The starting design is a 119-residue nanobody that sits against helices and neighbouring loops of a Chryseobacterium PemK/MazF family toxin. All structures and binding effects here are inferred by computation, not observed.

Target: MSFKRGQIIYHNFILPDKSESDLHPVIILSNESVTDICEMYVGLMITSSDRYAEDLFTFELEEKMILNNKLNKENRFVRLQLIAYFSCKTAQSDVKGTVKDIYMDLILDTQRERVFNEEI

Starting nanobody: QVQLVESGGGLVQAGGSLRLSCAASGYTSAIRLEGWYRQAPGKERELVAGILVRSGNTYYADSVKGRFTISRDNAKNTVYLQMNSLKPEDTAVYYCAAFVYIRGNKWYWGQGTQVTVSS

Predicted starting complex, target first:
């Protein structure tokens, strides 16, 4: 199965401090070549926790941004700094929605500025 | 803190053209995406066209590709929608929208301008 940029799938995610391991929705950032060649994908964690909803690194994913949305409404906080690799072998095949291209580029633009840009 | 004012709507015959304008004022330096959404009676609001302010990249709904063009005049903080080859199904209220990211998501919307395409 190939995974495309913008697809949302569930995957087990271990927090950097190892305090929790649980299934989270993940937005796929990587293109199909990464998936097809490496059997891995790169993604961003989505959480239902609103603890960080208004910090500099949390992008709220809205209903209009997602095609064929099957996510629970509470799962809407994209953590821009929580980038991780995931094995395609352990990925669930059930796609929970696809983020429209304009909003994927908006998310990546926001991530570039807030996470990777030293000037701001 | 961002105000959006649309203009240019009206009545036009099928096959005709209109140019919509959206002037932004206030804290415009924080705008990351501008776009046009439309809502026909009984339908949900849908994205028509968008532009990422920093890159200039543009996006279009499939129903308008090749007919509509979005552009931005950075000096005037104004975004335009050139609508050519208009069809009756393009009839809707057109809303200008701006996305701002400071501490989380914020959207700003204009009041809308009516576009009516007669057959």
């Amino acid at each position: 199965m190939s995974f495309k940029r913008g697809q949302i799938i569930y995957h087990n995610f271990i927090l950097p401090d190892k305090s929790e391991s649980d299934l989270h929705p993940v937005i796929i950032l990587s293109n199909e070549s990464v998936t097809d060649i490496c059997e891995m994908y790169v993604g961003l964690m989505i959480t239902s926790s609103d603890r960080y909803a208004e910090d500099l690194f949390t992008f709220e994913l809205e209903e209009k941004m997602i095609l064929n949305n099957k996510l629970n409404k509470e799962n809407r906080f994209v953590r821009l700094q929580l980038i991780a690799y995931f094995s395609c072998k352990t990925a669930q095949s059930d796609v929970k929605g696809t983020v429209k291209d304009i909003y994927m580029d908006l998310i990546l633009d926001t991530q570039r500025e807030r996470v990777f840009n030293e000037e701001i | 803190q961002v105000q959006l004012v649309e203009s240019g709507g009206g009545l036009v015959q099928a096959g005709g053209s209109l140019r919509l304008s959206c002037a932004a004022s206030g804290y415009t330096s924080a705008i990351r995406l501008e776009g046009w959404y439309r809502q026909a009676p009984g339908k949900e609001r849908e994205l028509v066209a968008g532009i990422l302010v920093r890159s200039g990249n543009t996006y279009y709904a499939d129903s308008v590709k090749g007919r509509f063009t979005i552009s931005r005049d950075n000096a005037k903080n104004t975004v335009y929608l050139q609508m050519n080859s208009l069809k009756p199904e393009d009839t809707a209220v057109y809303y200008c929208a701006a996305f701002v990211y400071i501490r989380g998501n914020k959207w700003y919307w204009g009041q809308g301008t009516q576009v009516t395409v007669s057959s």

Numbering is sequential along each chain, not by an antibody scheme, and residues are the nanobody's unless marked as target. L33, L47, L52 and Y59 cover the helix bearing target I102, D105 and L106, while CDR3 reaches target F59, E62 and R114. Each mutant is built on and compared with the template, the best design so far.

Does L33Y+Y59F reduce binding? L33 in CDR1 touches target I102 and L106; Y59 in CDR2 touches target D101 and I102 and hydrogen-bonds to target D105.

Prediction: Yes, it reduces it. Y33 adds target Y103, but F59 keeps only target I102. The missing hydroxyl may be responsible, though neither substitution is tested alone.

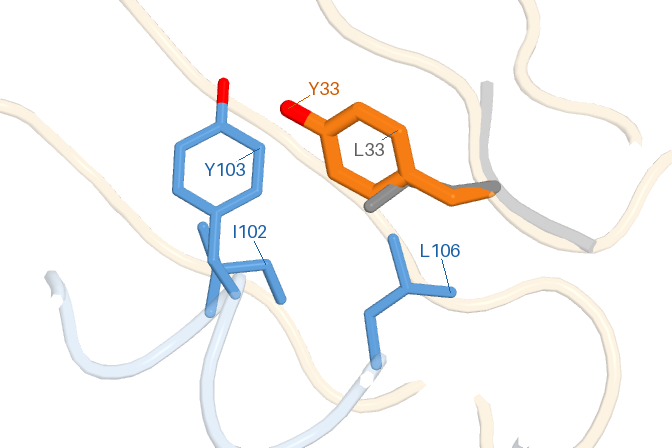
L33Y, with the old side chain gray, the new orange, and target I102, Y103 and L106 blue. Only one of the repeated predictions is pictured each time, with dashes for its possible hydrogen bonds; the description keeps to bonds found in a majority of the models.

Is R32K+I102G expected to enhance or reduce affinity? R32 in CDR1 forms a salt bridge with target E113, and the backbone of I102 in CDR3 bonds to target R114.

Prediction: Neither, so the template stays. Lysine preserves the bridge and glycine merely grazes the target, suggesting the isoleucine side chain contributes little.

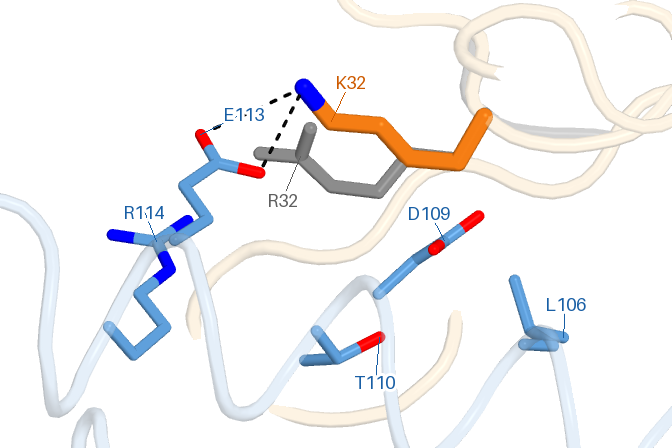
R32K beside target D109, E113 and R114.

Would F99L+N105W outcompete the template? In CDR3, F99 rests on target F59 and L106, and N105 hydrogen-bonds to target E60 and E62.

Prediction: No, it would plausibly lose badly. L99 makes little contact, and W105 trades the bonds for target F59, L106 and T110. Y101 also loses hydrogen bonds, so the bulk may disturb the loop.

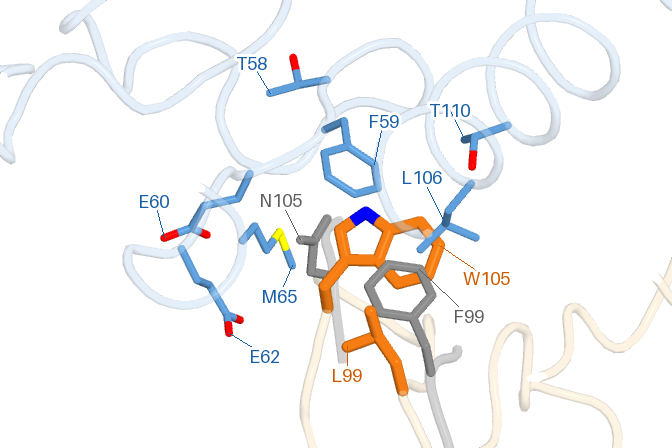
F99L+N105W near target F59, E62 and L106.

What happens to binding with F99M+I102L? These replace the ring against target F59 and L106 and the residue bonded to target R114.

Prediction: Binding decreases. L102 keeps the backbone bond, while M99 touches only target L106. Small packing losses elsewhere may contribute.

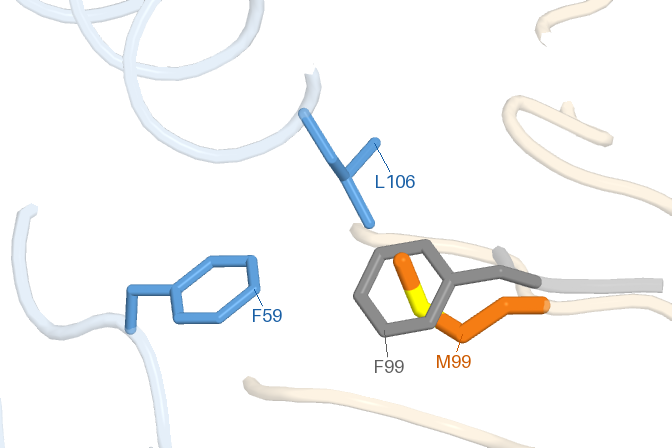
F99M beside target F59 and L106.

Does F99D+Y101F tend to improve or spoil binding? F99 touches target F59 and L106, while Y101 hydrogen-bonds to the backbone of target L56 and T58.

Prediction: It seems to do neither, and the template stays. D99 touches target L106, and F101 keeps tyrosine's packing without those two bonds. They may be dispensable, or offset by a new backbone bond between G104 and target D55.

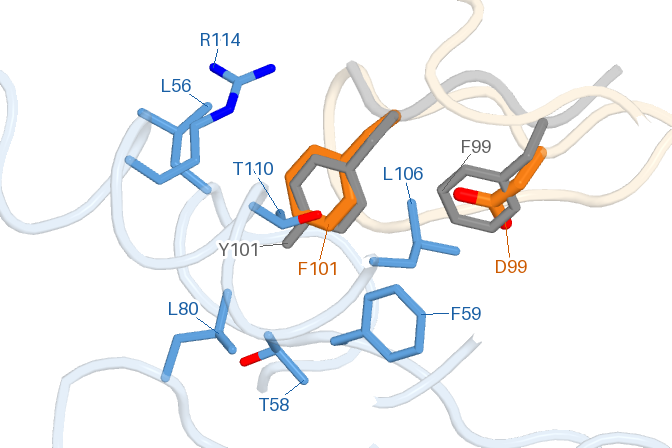
F99D+Y101F near target L56, T58, F59 and L106.

Does N105H+W107E reduce binding? Both original residues hydrogen-bond to target E62, and W107 also lies against target K64 and Y103.

Prediction: Yes, sharply. No reliable pose emerges, so new contacts are unknown. Swapping a large ring for an acid near target E62 could cost packing and add repulsion.

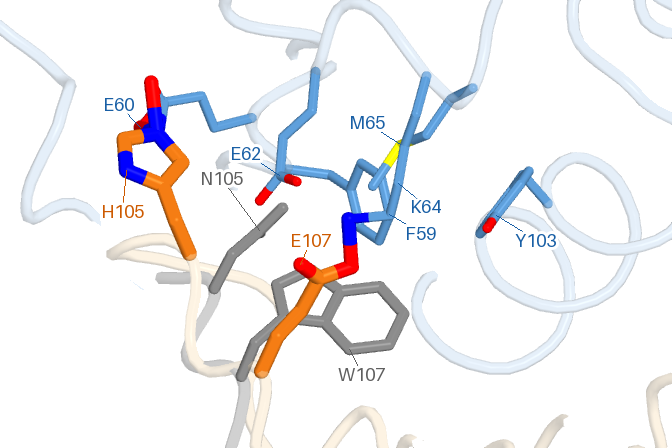
N105H+W107E with target E62, K64 and Y103.

Should L52Q+Y101M enhance or reduce affinity? L52 in CDR2 covers target D105 and L106, and Y101 spans target L56, T58, F59, T110 and R114.

Prediction: It is expected to reduce it. Q52 hydrogen-bonds to target D109, and M101 touches target T110 and E113. A polar bond may be poor compensation for leucine's hydrophobic packing.

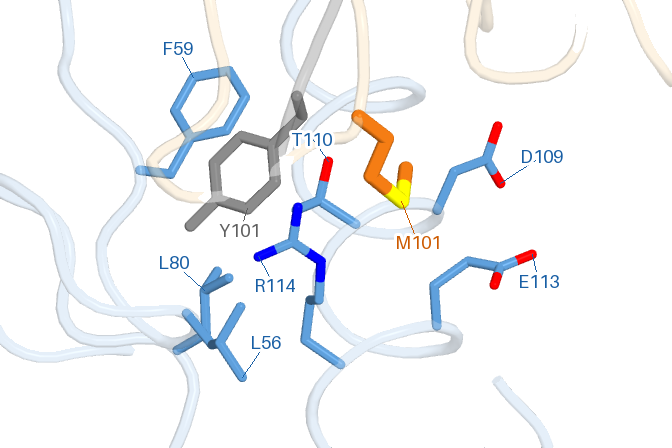
Y101M near target T110, E113 and R114.

Would R103H+N105W outcompete the template? R103 brushes target E54, D55 and L56, while N105 bonds to target E60 and E62.

Prediction: No, it would plausibly lose. H103 hardly reaches target E54, and W105 lies on target F59 and T110. Y101 again loses bonds, reinforcing the suspicion that tryptophan unsettles the loop.

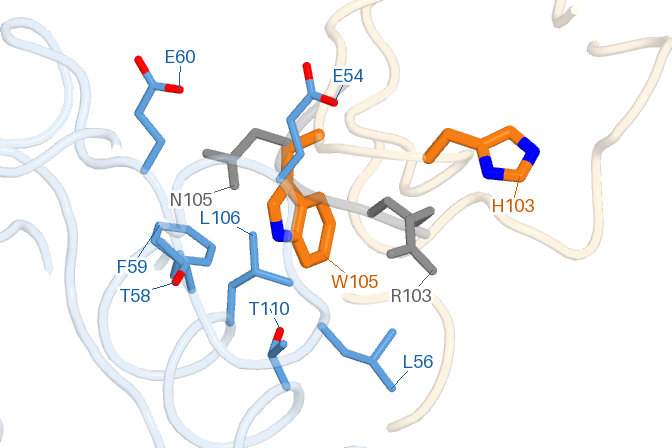
R103H+N105W near target E54, F59 and T110.

What happens to binding with F99L+R103E? F99 contacts target F59 and L106, and R103 skims acidic target E54 and D55.

Prediction: Binding decreases. L99 scarcely makes contact, and E103 puts negative charge near target E54. That repulsion may contribute, as may the loss of the bond from Y59 to target D105.

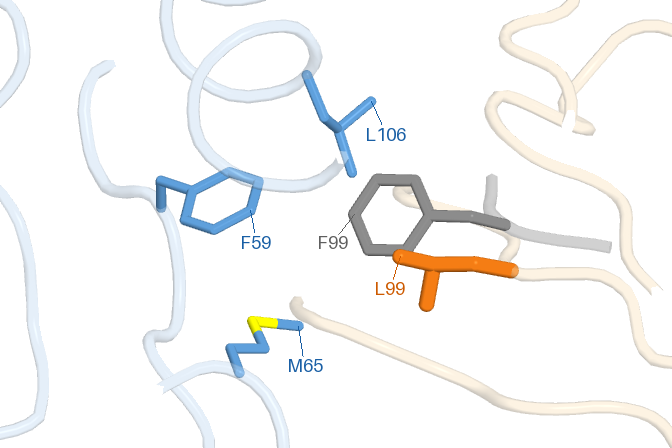
F99L beside target F59, M65 and L106.

Does N57K+F99N tend to improve or spoil binding? N57 in CDR2 has no lasting contact, while F99 meets target F59 and L106.

Prediction: It tends to improve it, and this mutant becomes the template. K57 forms a salt bridge with target D105, a plausible source of the gain, although R32 loses its own bridge. N99 retains target L106, and N105 takes over contact with target F59.

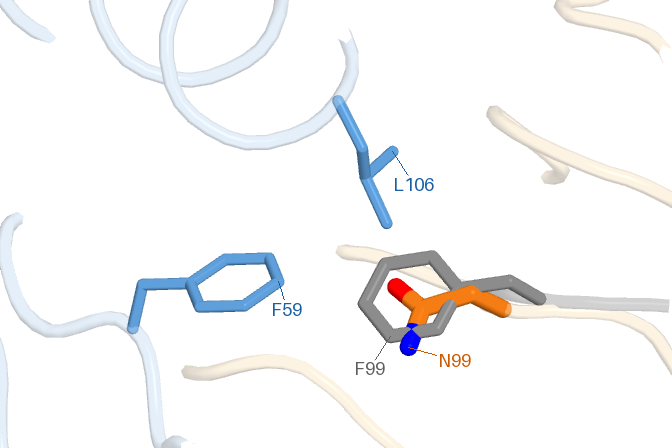
F99N beside target F59 and L106.

Does Y59R+Y101W reduce binding? Y59 hydrogen-bonds to target D105, and Y101 to the backbone of target L56 and T58.

Prediction: Yes, severely, with no dependable pose to explain why. Arginine may fit the helix poorly, or tryptophan may be too large for its site.

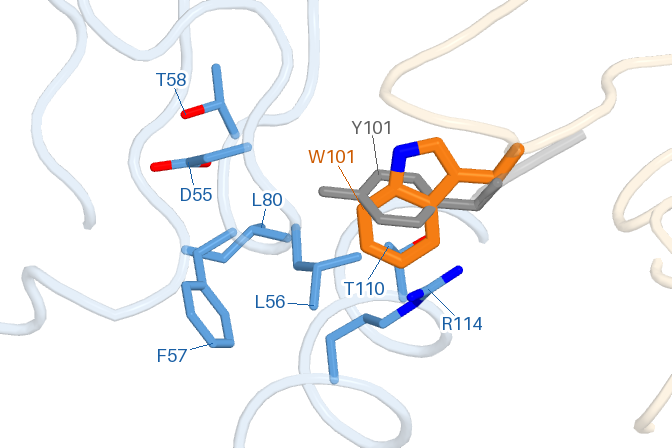
Y101W with target L56, T58 and R114.

Is R54L+Y59D expected to enhance or reduce affinity? R54 in CDR2 touches target R112 and pairs with target E113; Y59 covers target D101, I102 and D105.

Prediction: It is expected to reduce it. L54 gives up the salt bridge, and D59 retains only target I102. Both substitutions make the nanobody more negative, probably unwelcome opposite an acidic helix.

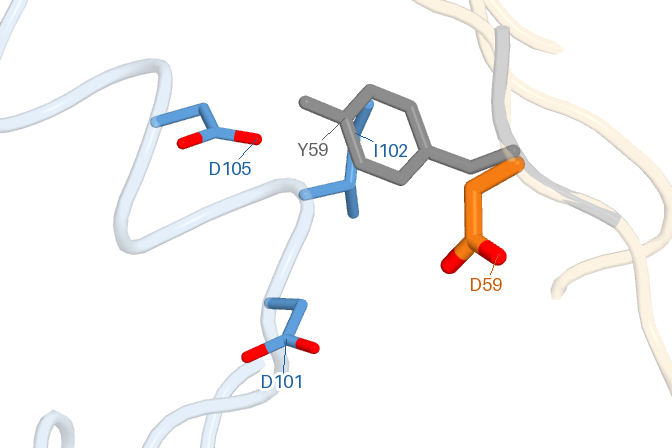
Y59D beside target D101, I102 and D105.

Would L52I+Y101L outcompete the template? L52 lies on target D105 and L106, while Y101 stretches from target L56 and T58 to target T110 and R114.

Prediction: Yes, plausibly, and it becomes the template. I52 keeps leucine's contacts, and L101 settles against target T110, E113 and R114. R32 now bridges to target D109 and E113, and the R103 backbone bonds to target R114. A closer fit along the helix may outweigh the lost tyrosine bonds.

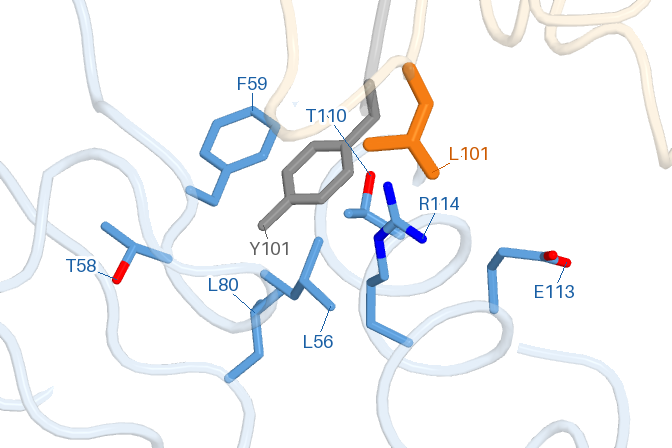
Y101L near target T58, T110, E113 and R114.

What happens to binding with R32Y+I52K? R32 pairs with target D109 and E113, and I52 covers target D105 and L106.

Prediction: Binding falls steeply, and the nanobody cannot be placed with confidence. Removing two salt bridges and putting a charge against target L106 are both possible causes.

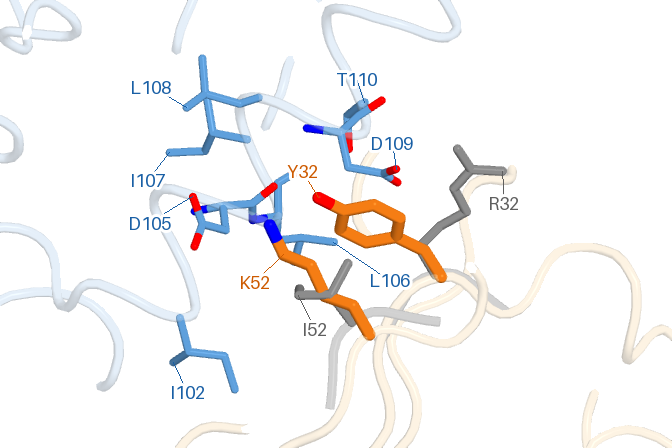
R32Y+I52K laid onto the template's pose, near target D105, L106 and D109.

Does R32N+Y59F tend to improve or spoil binding? R32 bridges to target D109 and E113, and Y59 bonds to target D105.

Prediction: It tends to spoil it badly, leaving the pose uncertain. Asparagine lacks the charge and phenylalanine the hydroxyl, so two holds on the acidic helix are probably lost.

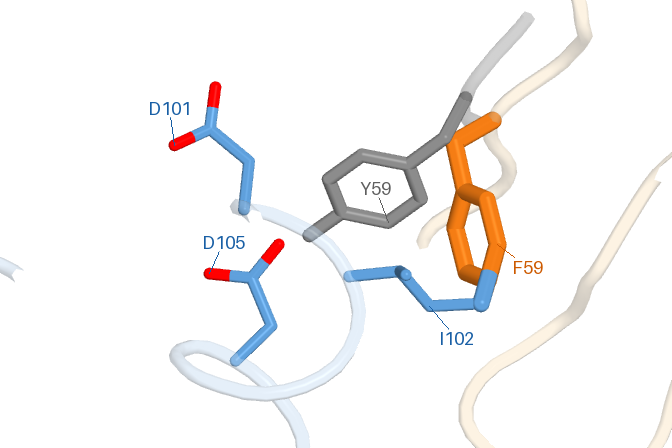
Y59F with target D101, I102 and D105.

Does G50F+Y59R reduce binding? G50 in CDR2 only just reaches target I102, while Y59 covers target D101, I102 and D105.

Prediction: Yes, greatly. F50 meets target I102, D105, L106 and D109, and R59 pairs with target D109, but the pose shifts and R32 loses both bridges. The added ring may push the nanobody out of position.

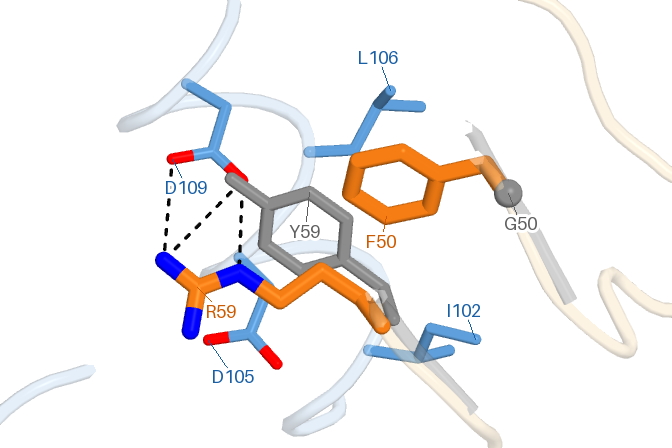
G50F+Y59R near target I102, D105 and D109, with the template laid onto the new pose.

Is E34M+G104K expected to enhance or reduce affinity? Neither E34 in CDR1 nor G104 in CDR3 holds a steady contact in the template.

Prediction: It is expected to enhance it, and both substitutions are kept. K104 hydrogen-bonds to the backbone of target A53, D55 and T58, probably offering its amine to carbonyl oxygens. M34 makes no steady contact, though removing an acid could also help.

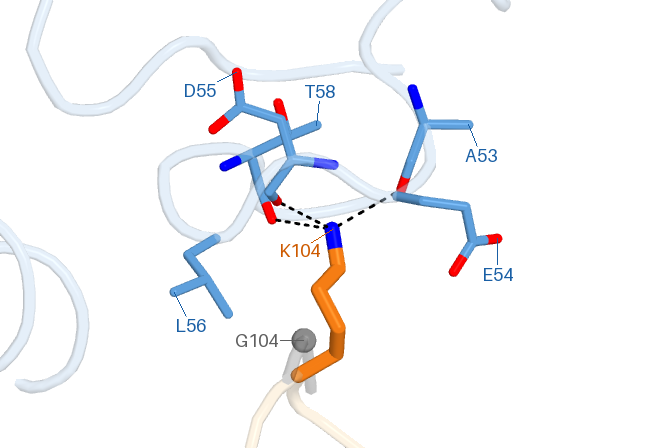
G104K beside target A53, D55 and T58.

The best design overall carries E34M+L52I+N57K+F99N+Y101L+G104K. It is predicted to bind far better than the start, with a confidently modelled interface.

Final nanobody: QVQLVESGGGLVQAGGSLRLSCAASGYTSAIRLMGWYRQAPGKERELVAGIIVRSGKTYYADSVKGRFTISRDNAKNTVYLQMNSLKPEDTAVYYCAANVLIRKNKWYWGQGTQVTVSS

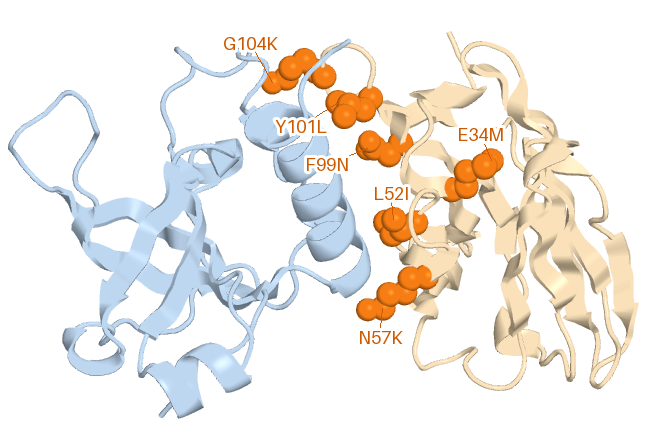
The final complex, with the target pale blue, the nanobody pale orange and substituted side chains as orange spheres.

For this target, the predictions favor a hydrophobic centre edged with positive charge, although paired substitutions leave individual contributions uncertain. Aliphatic L33, L47 and I52 cover the patch around target I102 and L106, with L101 farther along the helix. Basic residues at 32, 54 and 57 meet target D105, D109 and E113, and lysine at 104 reaches the backbone around target D55. Tyrosine at 59 and tryptophan at 107 each combine packing with a hydrogen bond, while small, polar asparagine suits 99 and 105.

The predictions argue against replacing Y59, removing the charge at 32, making 52 polar, adding bulk at 50 or 105, or placing acids next to the target's own.